The target is a DinB family protein from Actinomycetes. The site is a largely helical surface, rich in alanine and bordered by loops and strands.

Target sequence: MDTDALRQAYEALLDAAATMAGQPTAPPPGEWDADEILAHLALVDAATLALGYAIAAGSLASYDNRVSQDCSTLRRTIDRAGGNAGLRDRIRRQGDALCTLAGHVLRPVELDTPVPTLLVSGDTVLVDQPVPMRDIVTGLATDHLPRHTAQLLALAA

The starting design is an 86-residue helical minibinder: MAFSPEELKEFEFLVRVIRLQLVFLRQEDESLYREFARRYRDVLRKMRRVSSPEEAERLLEEARKVLREARDEVREILRREEDSRW

This is the structural model for those sequences.
């Protein structure tokens, strides 16, 4: 599939993350800080890559966004990466891999593979149905990355 | 020259954040985009004419206000929308 929009979304996110590095932030109460947003994105990238590898191998896979929202998992991810700079490096590497996987490795029929998908926001179920792999990747490019980029910039004090 | 090094660094940060917020606003709300784009351009125009520390301080506070108001509108847009969590 065409990955130009996905590459642009990663570049915009990484630019915003670098801009916010070391800056004072004012997260709304109960909201993630900058490192938690970046850790969430790194976990989503990893889960999406795992989907693509499973599809390429002919294995069954599902997507569940709850792990990428778990606070203790986010904090372990931040610590493992070494903060903002390490998180940016991980997101860049995983984003490049995802662009390669979706753009050059997965065949059109594989991109059309329905993936059982659970998306929750707090206590609200947003999606609980099969979603084609192609649409998961498109959703990252056109919705997920741009919205978290805006959320990250909105932490400015 | 009118800005201290610290003030200039803050101004550059503020302008960069506002510009990046305008990208999101252009997609989400044309009316808000036009308002904040106009104020952003006015801040940049005034920057070119700053000639005293007092003018630099006032312009820095103006840029902070633009950033915070745009930020608050972006926060409200994000609060209304539920699809931010793939």
């Amino acid at each position: 599939m065409d990955t130009d929009a996905l590459r642009q979304a990663y570049e915009a996110l990484l630019d915003a993350a670098a801009t916010m590095a070391g800056q004072p932030t004012a997260p709304p109460p109960g909201e993630w800080d900058a490192d938690e947003i970046l850790a969430h994105l790194a976990l989503v990238d990893a889960a999406t890559l795992a989907l693509g590898y499973a599809i390429a191998a002919g294995s069954l896979a599902s997507y569940d966004n709850r792990v990428s929202q778990d606070c203790s998992t986010l904090r372990r991810t931040i610590d493992r990466a070494g903060g903002n700079a390490g998180l940016r490096d991980r997101i860049r590497r995983q984003g490049d891999a995802l662009c390669t996987l979706a753009g050059h490795v997965l065949r059109p029929v594989e991109l059309d593979t329905p993936v059982p998908t659970l998306l929750v926001s707090g206590d609200t179920v947003l999606v609980d149905q099969p979603v084609p792999m192609r649409d998961i990747v498109t959703g990252l490019a056109t919705d997920h990355l741009p919205r978290h980029t805006a959320q990250l910039l909105a932490l400015a004090a | 020259m009118a800005f201290s090094p610290e003030e200039l660094k803050e101004f550059e940060f503020l302008v960069r954040v506002i510009r990046l917020q305008l990208v999101f606003l252009r997609q989400e709300d044309e009316s808000l985009y036009r308002e904040f784009a106009r104020r952003y351009r006015d801040v940049l125009r005034k920057m070119r004419r700053v000639s005293s520390p007092e003018e630099a301080e006032r312009l820095l506070e103006e840029a902070r206000k633009v950033l915070r108001e745009a930020r608050d509108e972006v926060r409200e847009i994000l609060r209304r929308e539920e699809d931010s969590r793939w």

Binder helix 1 lies against the target's T19, M20, A150 and L153, helix 3 runs past target residues R147 to A156, and the C-terminal tail reaches the target's L119, S121 and H144. All structures here are computed rather than measured, as is every verdict on whether a mutation strengthens, weakens or preserves binding.

Round 1 makes L20V and W86N. In helix 1, L20 rests on the target's L153, while W86 ends the tail against target residues L119, I136, G139, L140 and H144. If these mutations go ahead, the starting design is predicted to remain by far the better binder. The variant cannot be placed reliably, so there are no new contacts to read. Shrinking two hydrophobic anchors at once is a plausible cause.

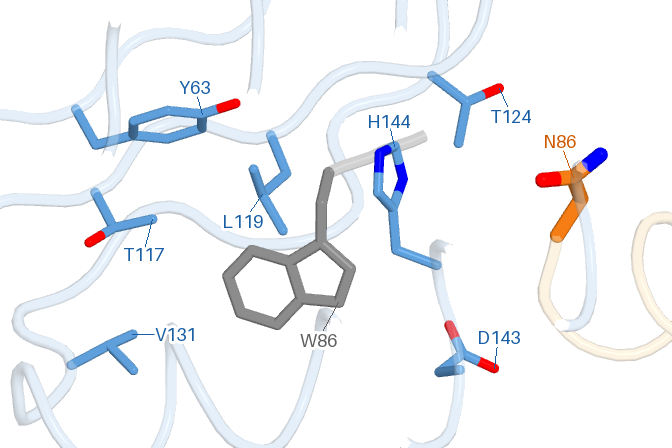
W86N, with the variant laid onto the earlier pose, showing the old side chain in gray, the new one in orange and target residues including L119, D143 and H144 in blue. Here and below, any dashes link polar atoms that lie close in one sampled model; a bond that most other predictions lack is treated as absent in the text.

Round 2 tries F13Y and R85E. F13, in helix 1, covers the target's T19, M20 and Q23, and R85, in the tail, hydrogen-bonds to target S121. With both mutations present, predicted binding appears about the same, and the starting design stays. The binder docks differently, however, with Y13 on target A56, V105 and R107 and E85 lacking a steady partner, so this says little about tyrosine at the original site.

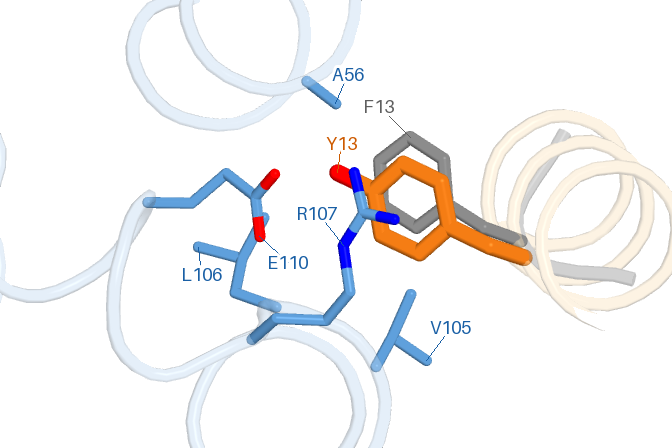
F13Y near target A56, V105 and R107, with the old binder laid onto the new pose.

Round 3 brings Q21L in helix 1 and D83G in the tail. Q21 only grazes the target's L153, as D83 does its L126 and R147. Given this pair, the binder is expected to bind better, and it becomes the current lead. L21 now sits against target L153, and the backbone of binder E82 hydrogen-bonds to target S121, though W86 leaves target I136. Leucine probably suits its hydrophobic neighbor better than glutamine, and glycine may let the tail settle, but their shares cannot be separated.

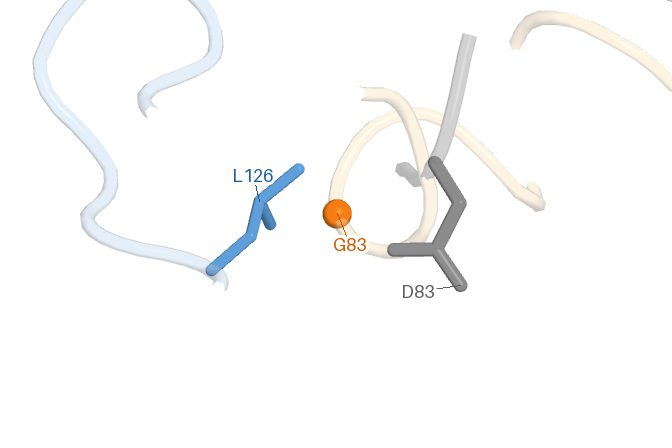
D83G beside target L126, with the old binder laid onto the new pose.

Round 4 exchanges aromatics with F13W and W86Y. F13 still covers target T19, M20 and Q23, and W86 now meets target Y63, L119, L140 and H144. Relative to the current lead, computed binding is essentially unchanged, so neither is kept. W13 touches target Q23 and hydrogen-bonds to the T19 backbone, while Y86 lies on target S121, L126 and H144 and hydrogen-bonds to D143. Both positions seem to accept another large ring.

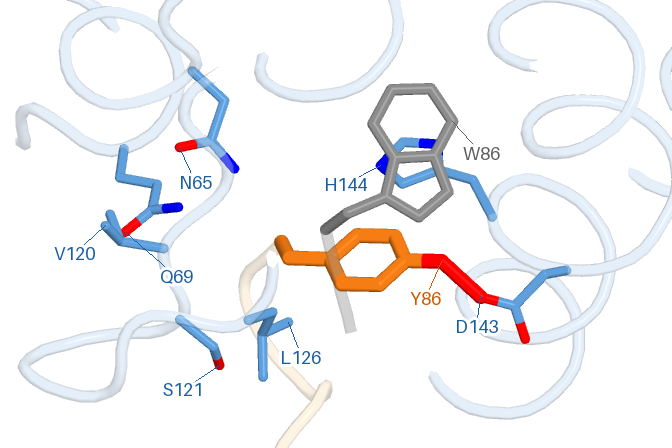
W86Y among target residues including S121, L126, D143 and H144.

Round 5 combines L20I with S84E. L20 contacts the target's L153, and S84, in the tail, just brushes target L126. If these go ahead, the current lead is predicted to be much the stronger binder. I20 still contacts L153, joined by binder V17, and E84 only skims target L126 and H148. The contacts do not explain so large a drop.

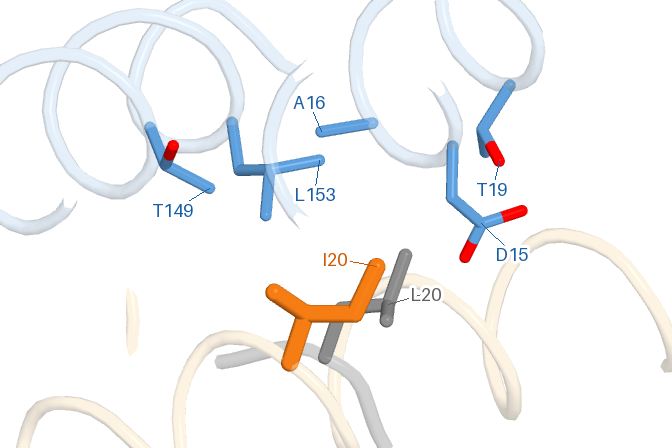
L20I with target D15, A16, T19, T149 and L153.

Round 6 makes R19K and L20A in helix 1, where R19 has no lasting partner and L20 leans on target L153. In their presence, modelled binding appears greatly diminished. The pose shifts, putting A20 on target T149 and letting K19 hydrogen-bond to target Q8, while binder F13 loses target M20 and Q23. Alanine may be too short to hold the helix in register.

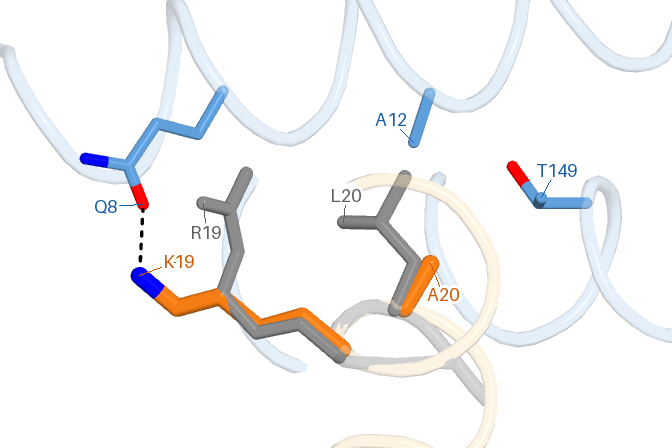
L20A and R19K near target Q8, A12 and T149, with the old binder laid onto the new pose.

Round 7 tests R75K and E82L. From helix 3, R75 lies against the target's P28 and A154 and hydrogen-bonds to its backbone at A26 and A154. In the tail, the E82 backbone bonds to target S121. Given these mutations, the binder is expected to bind far worse. K75 keeps only the packing against A154, and L82 moves onto target R147. Lysine probably cannot replace the broad, flat guanidinium, though the tail's lost hydrogen bond may also matter.

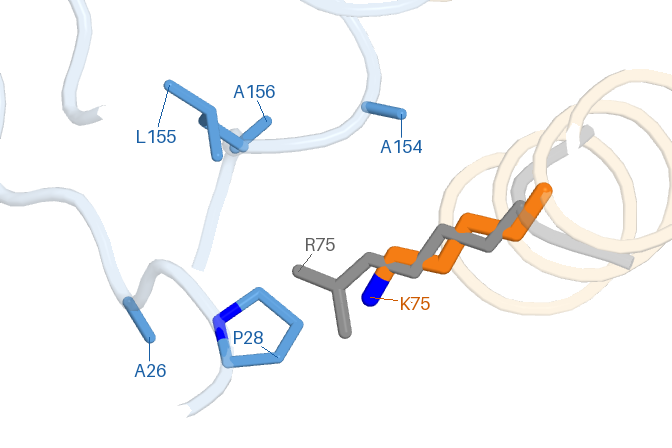
R75K with target residues including A26, P28 and A154.

Round 8 pairs E81Y with S84D. E81, ending helix 3, forms a salt bridge and a backbone hydrogen bond with target R147, and S84 lightly touches target L126. Against the current lead, predicted binding deteriorates sharply. The binder shifts, carrying Y81 to target L43 and R80 and leaving D84 without a steady contact. Losing the tether to R147 may contribute, as may the added charge at 84.

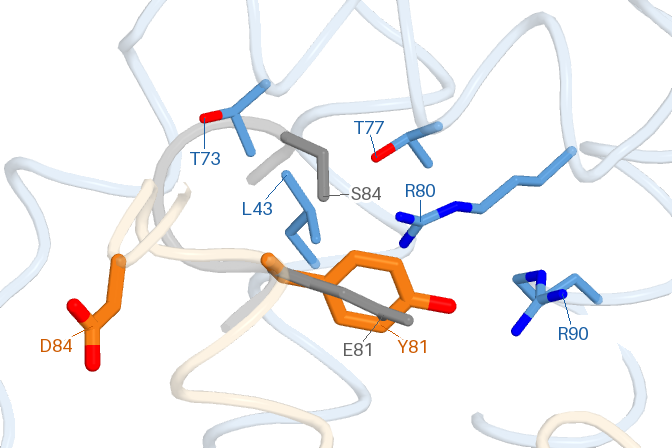
E81Y and S84D with target residues including L43, T73 and R80, the old binder laid onto the new pose.

Round 9 introduces F13M and L21Y, replacing the ring over target T19, M20 and Q23 and the leucine on target L153. Should both go ahead, the current lead is predicted to bind far better than the variant. No trustworthy pose emerges. Methionine may cover the patch less well than a ring, or tyrosine may be too bulky at 21.

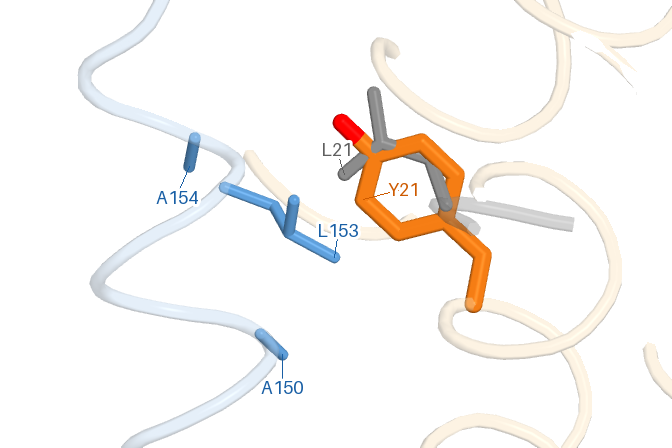
L21Y with target A150, L153 and A154.

Round 10 makes L20M and R75W. L20 touches target L153, and R75 spans target A26, P28 and A154. With these in place, predicted binding appears enhanced, and the variant becomes the current lead. The binder's M20 reaches target A16 and T19 as well as L153. W75 gives up the bond to A26 but keeps the one to A154, and spreads over target P28, E31, Q151 and A154. Both side chains cover more of the site, so either could supply the gain.

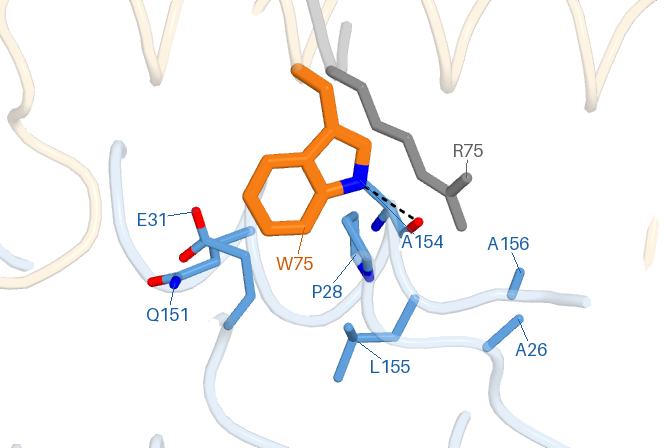
R75W with target residues including P28, E31, Q151 and A154.

Round 11 tries R79E and W86Y. R79, in helix 3, rests on target P28 and forms a salt bridge with E31, while W86 nestles among target L119, S121, L126, D143, H144 and R147. Given this pair, the binder is expected to bind worse. Y86 retains much of the packing, but E79 puts a negative charge beside target E31. That repulsion is the likelier cause, since tyrosine at 86 seemed tolerated in round 4.

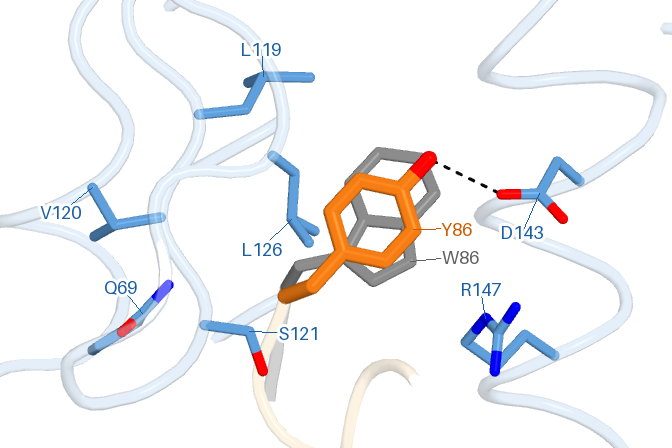
W86Y with target residues including L119, S121, L126, D143 and R147.

Round 12 combines F13G and R85L. F13 now contacts target T19, M20, Q23 and A156. R85 lies on target W32 and hydrogen-bonds to the target's G30 backbone and Q69. Relative to the current lead, computed binding falls steeply. G13 scarcely reaches Q23, and L85 only brushes target L119 and L126. Both sets of lost contacts probably count, and glycine may also destabilize helix 1.

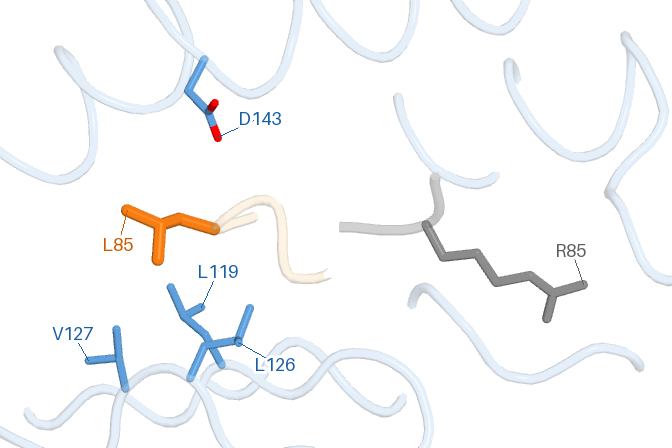
R85L near target L119, L126, V127 and D143, with the old binder laid onto the new pose.

Round 13 makes L21F and E81M, altering the leucine on target L153 and the glutamate paired with target R147. If they go ahead, the current lead is predicted to remain the better binder. F21 touches target L153 and A154, and M81 replaces the salt bridge with simple packing, while binder residues 79, 84 and 86 lose contacts. The ring may pry at a close fit between helices, although the lost charge could also be responsible.

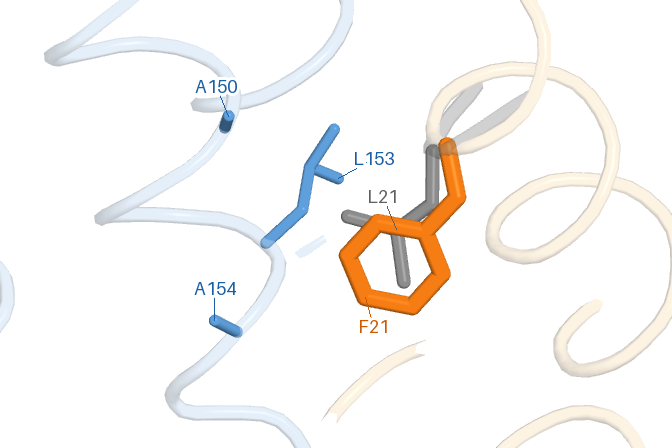
L21F with target A150, L153 and A154.

Round 14 puts V23P and F24Y into helix 1. V23 makes no consistent target contact, and F24 sits on target P146 and A150. In their presence, modelled binding appears stronger, and both join the current lead. Y24 extends to target R147, and the backbones of binder G83 and W86 now hydrogen-bond to that arginine, although E81 loses its salt bridge to it. P23 stays off the target, but proline can bend a helix, so the gain cannot be assigned to tyrosine alone.

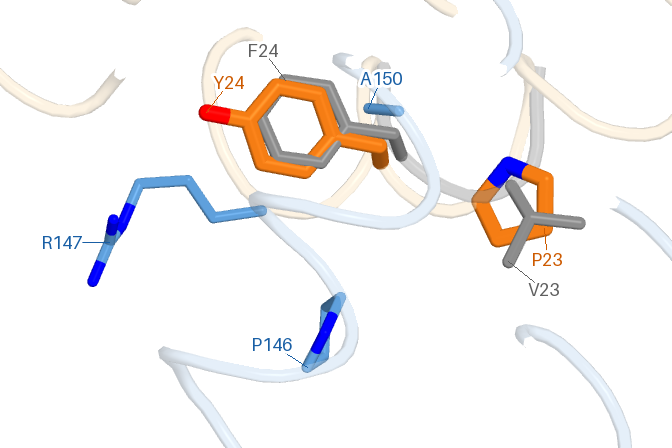
F24Y and V23P with target P146, R147 and A150.

Round 15 tests Y24H and R71E. Y24 covers target P146, R147 and A150, while R71, in helix 3, lies on target A154 and hydrogen-bonds to the A156 backbone. Given these, the binder is expected to bind far worse, and its position cannot be modelled with confidence. Histidine offers less hydrophobic surface, and glutamate cannot donate arginine's hydrogen bond, so either could be at fault.

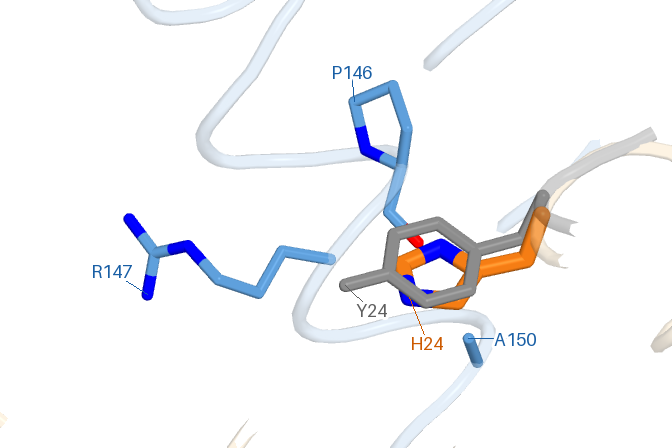
Y24H near target P146, R147 and A150, with the variant laid onto the earlier pose.

Round 16 pairs F13M with R71Y. F13 rests on target T19, M20, Q23 and A156, and R71 on target A154 and A156. Compared with the current lead, predicted binding deteriorates greatly, again without a dependable pose. Both variants carrying F13M fare badly, which suggests that the ring matters, though neither isolates it.

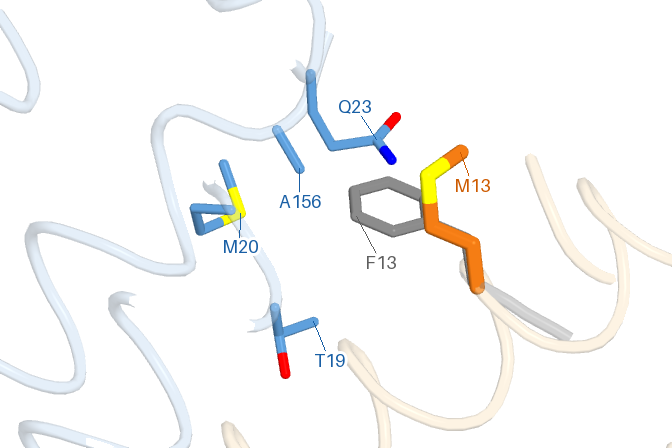
F13M near target T19, M20, Q23 and A156, with the variant laid onto the earlier pose.

Round 17 makes V17Y and L21F in helix 1. Both old residues touch target L153, and L21 also meets target A150. If these go ahead, the current lead is predicted to keep the advantage. Y17 reaches target M20, L153 and A156, and F21 meets target L153 and A154. Meanwhile binder F13 loses target M20 and A156, and binder R16 loses target T19, so the new rings seem to displace existing contacts.

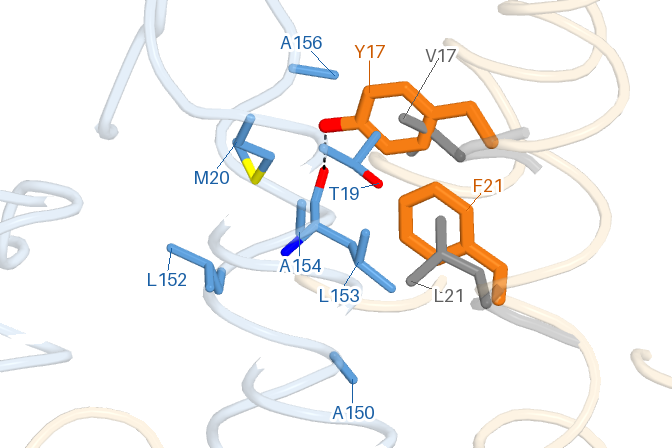
V17Y and L21F with target residues including M20, L153, A154 and A156.

The best design is therefore the lead from round 14, which carries L20M, Q21L, V23P, F24Y, R75W and D83G. It is predicted to bind far better than the start, with a confidently modelled interface.

Final sequence: MAFSPEELKEFEFLVRVIRMLLPYLRQEDESLYREFARRYRDVLRKMRRVSSPEEAERLLEEARKVLREARDEVWEILRREEGSRW

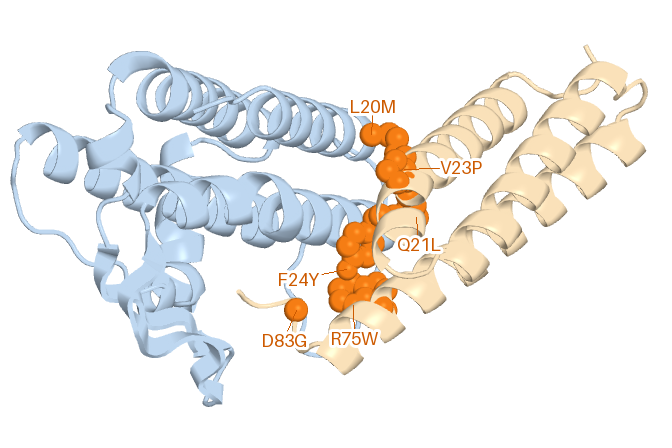
The final complex, with the target in pale blue, the binder in pale orange and side chains that differ from the start as orange spheres.

Because mutations come in pairs, preferences at single positions remain inferences. Along binder helix 1, the predictions favor a hydrophobic face fitted around the target's T19, A150 and L153. That means an aromatic ring at 13, moderate aliphatic side chains at 17 and 21, a long, flexible methionine at 20, and tyrosine at 24, here accompanied by proline at 23. On helix 3, they favor arginine at 71 and tryptophan at 75, which both pack and donate hydrogen bonds to the target backbone, with V74 and L78 alongside. In the tail, they favor glycine at 83, serine at 84, arginine at 85 and a large aromatic at 86, with the backbone free to engage target S121 and R147.

The predictions argue against short or beta-branched residues at binder position 20, rings at 17 or 21, and loss of the ring at 13. They also disfavor designs with acidic residues at binder positions 71, 79 or 84, with the clearest reason at 79, which faces the target's E31.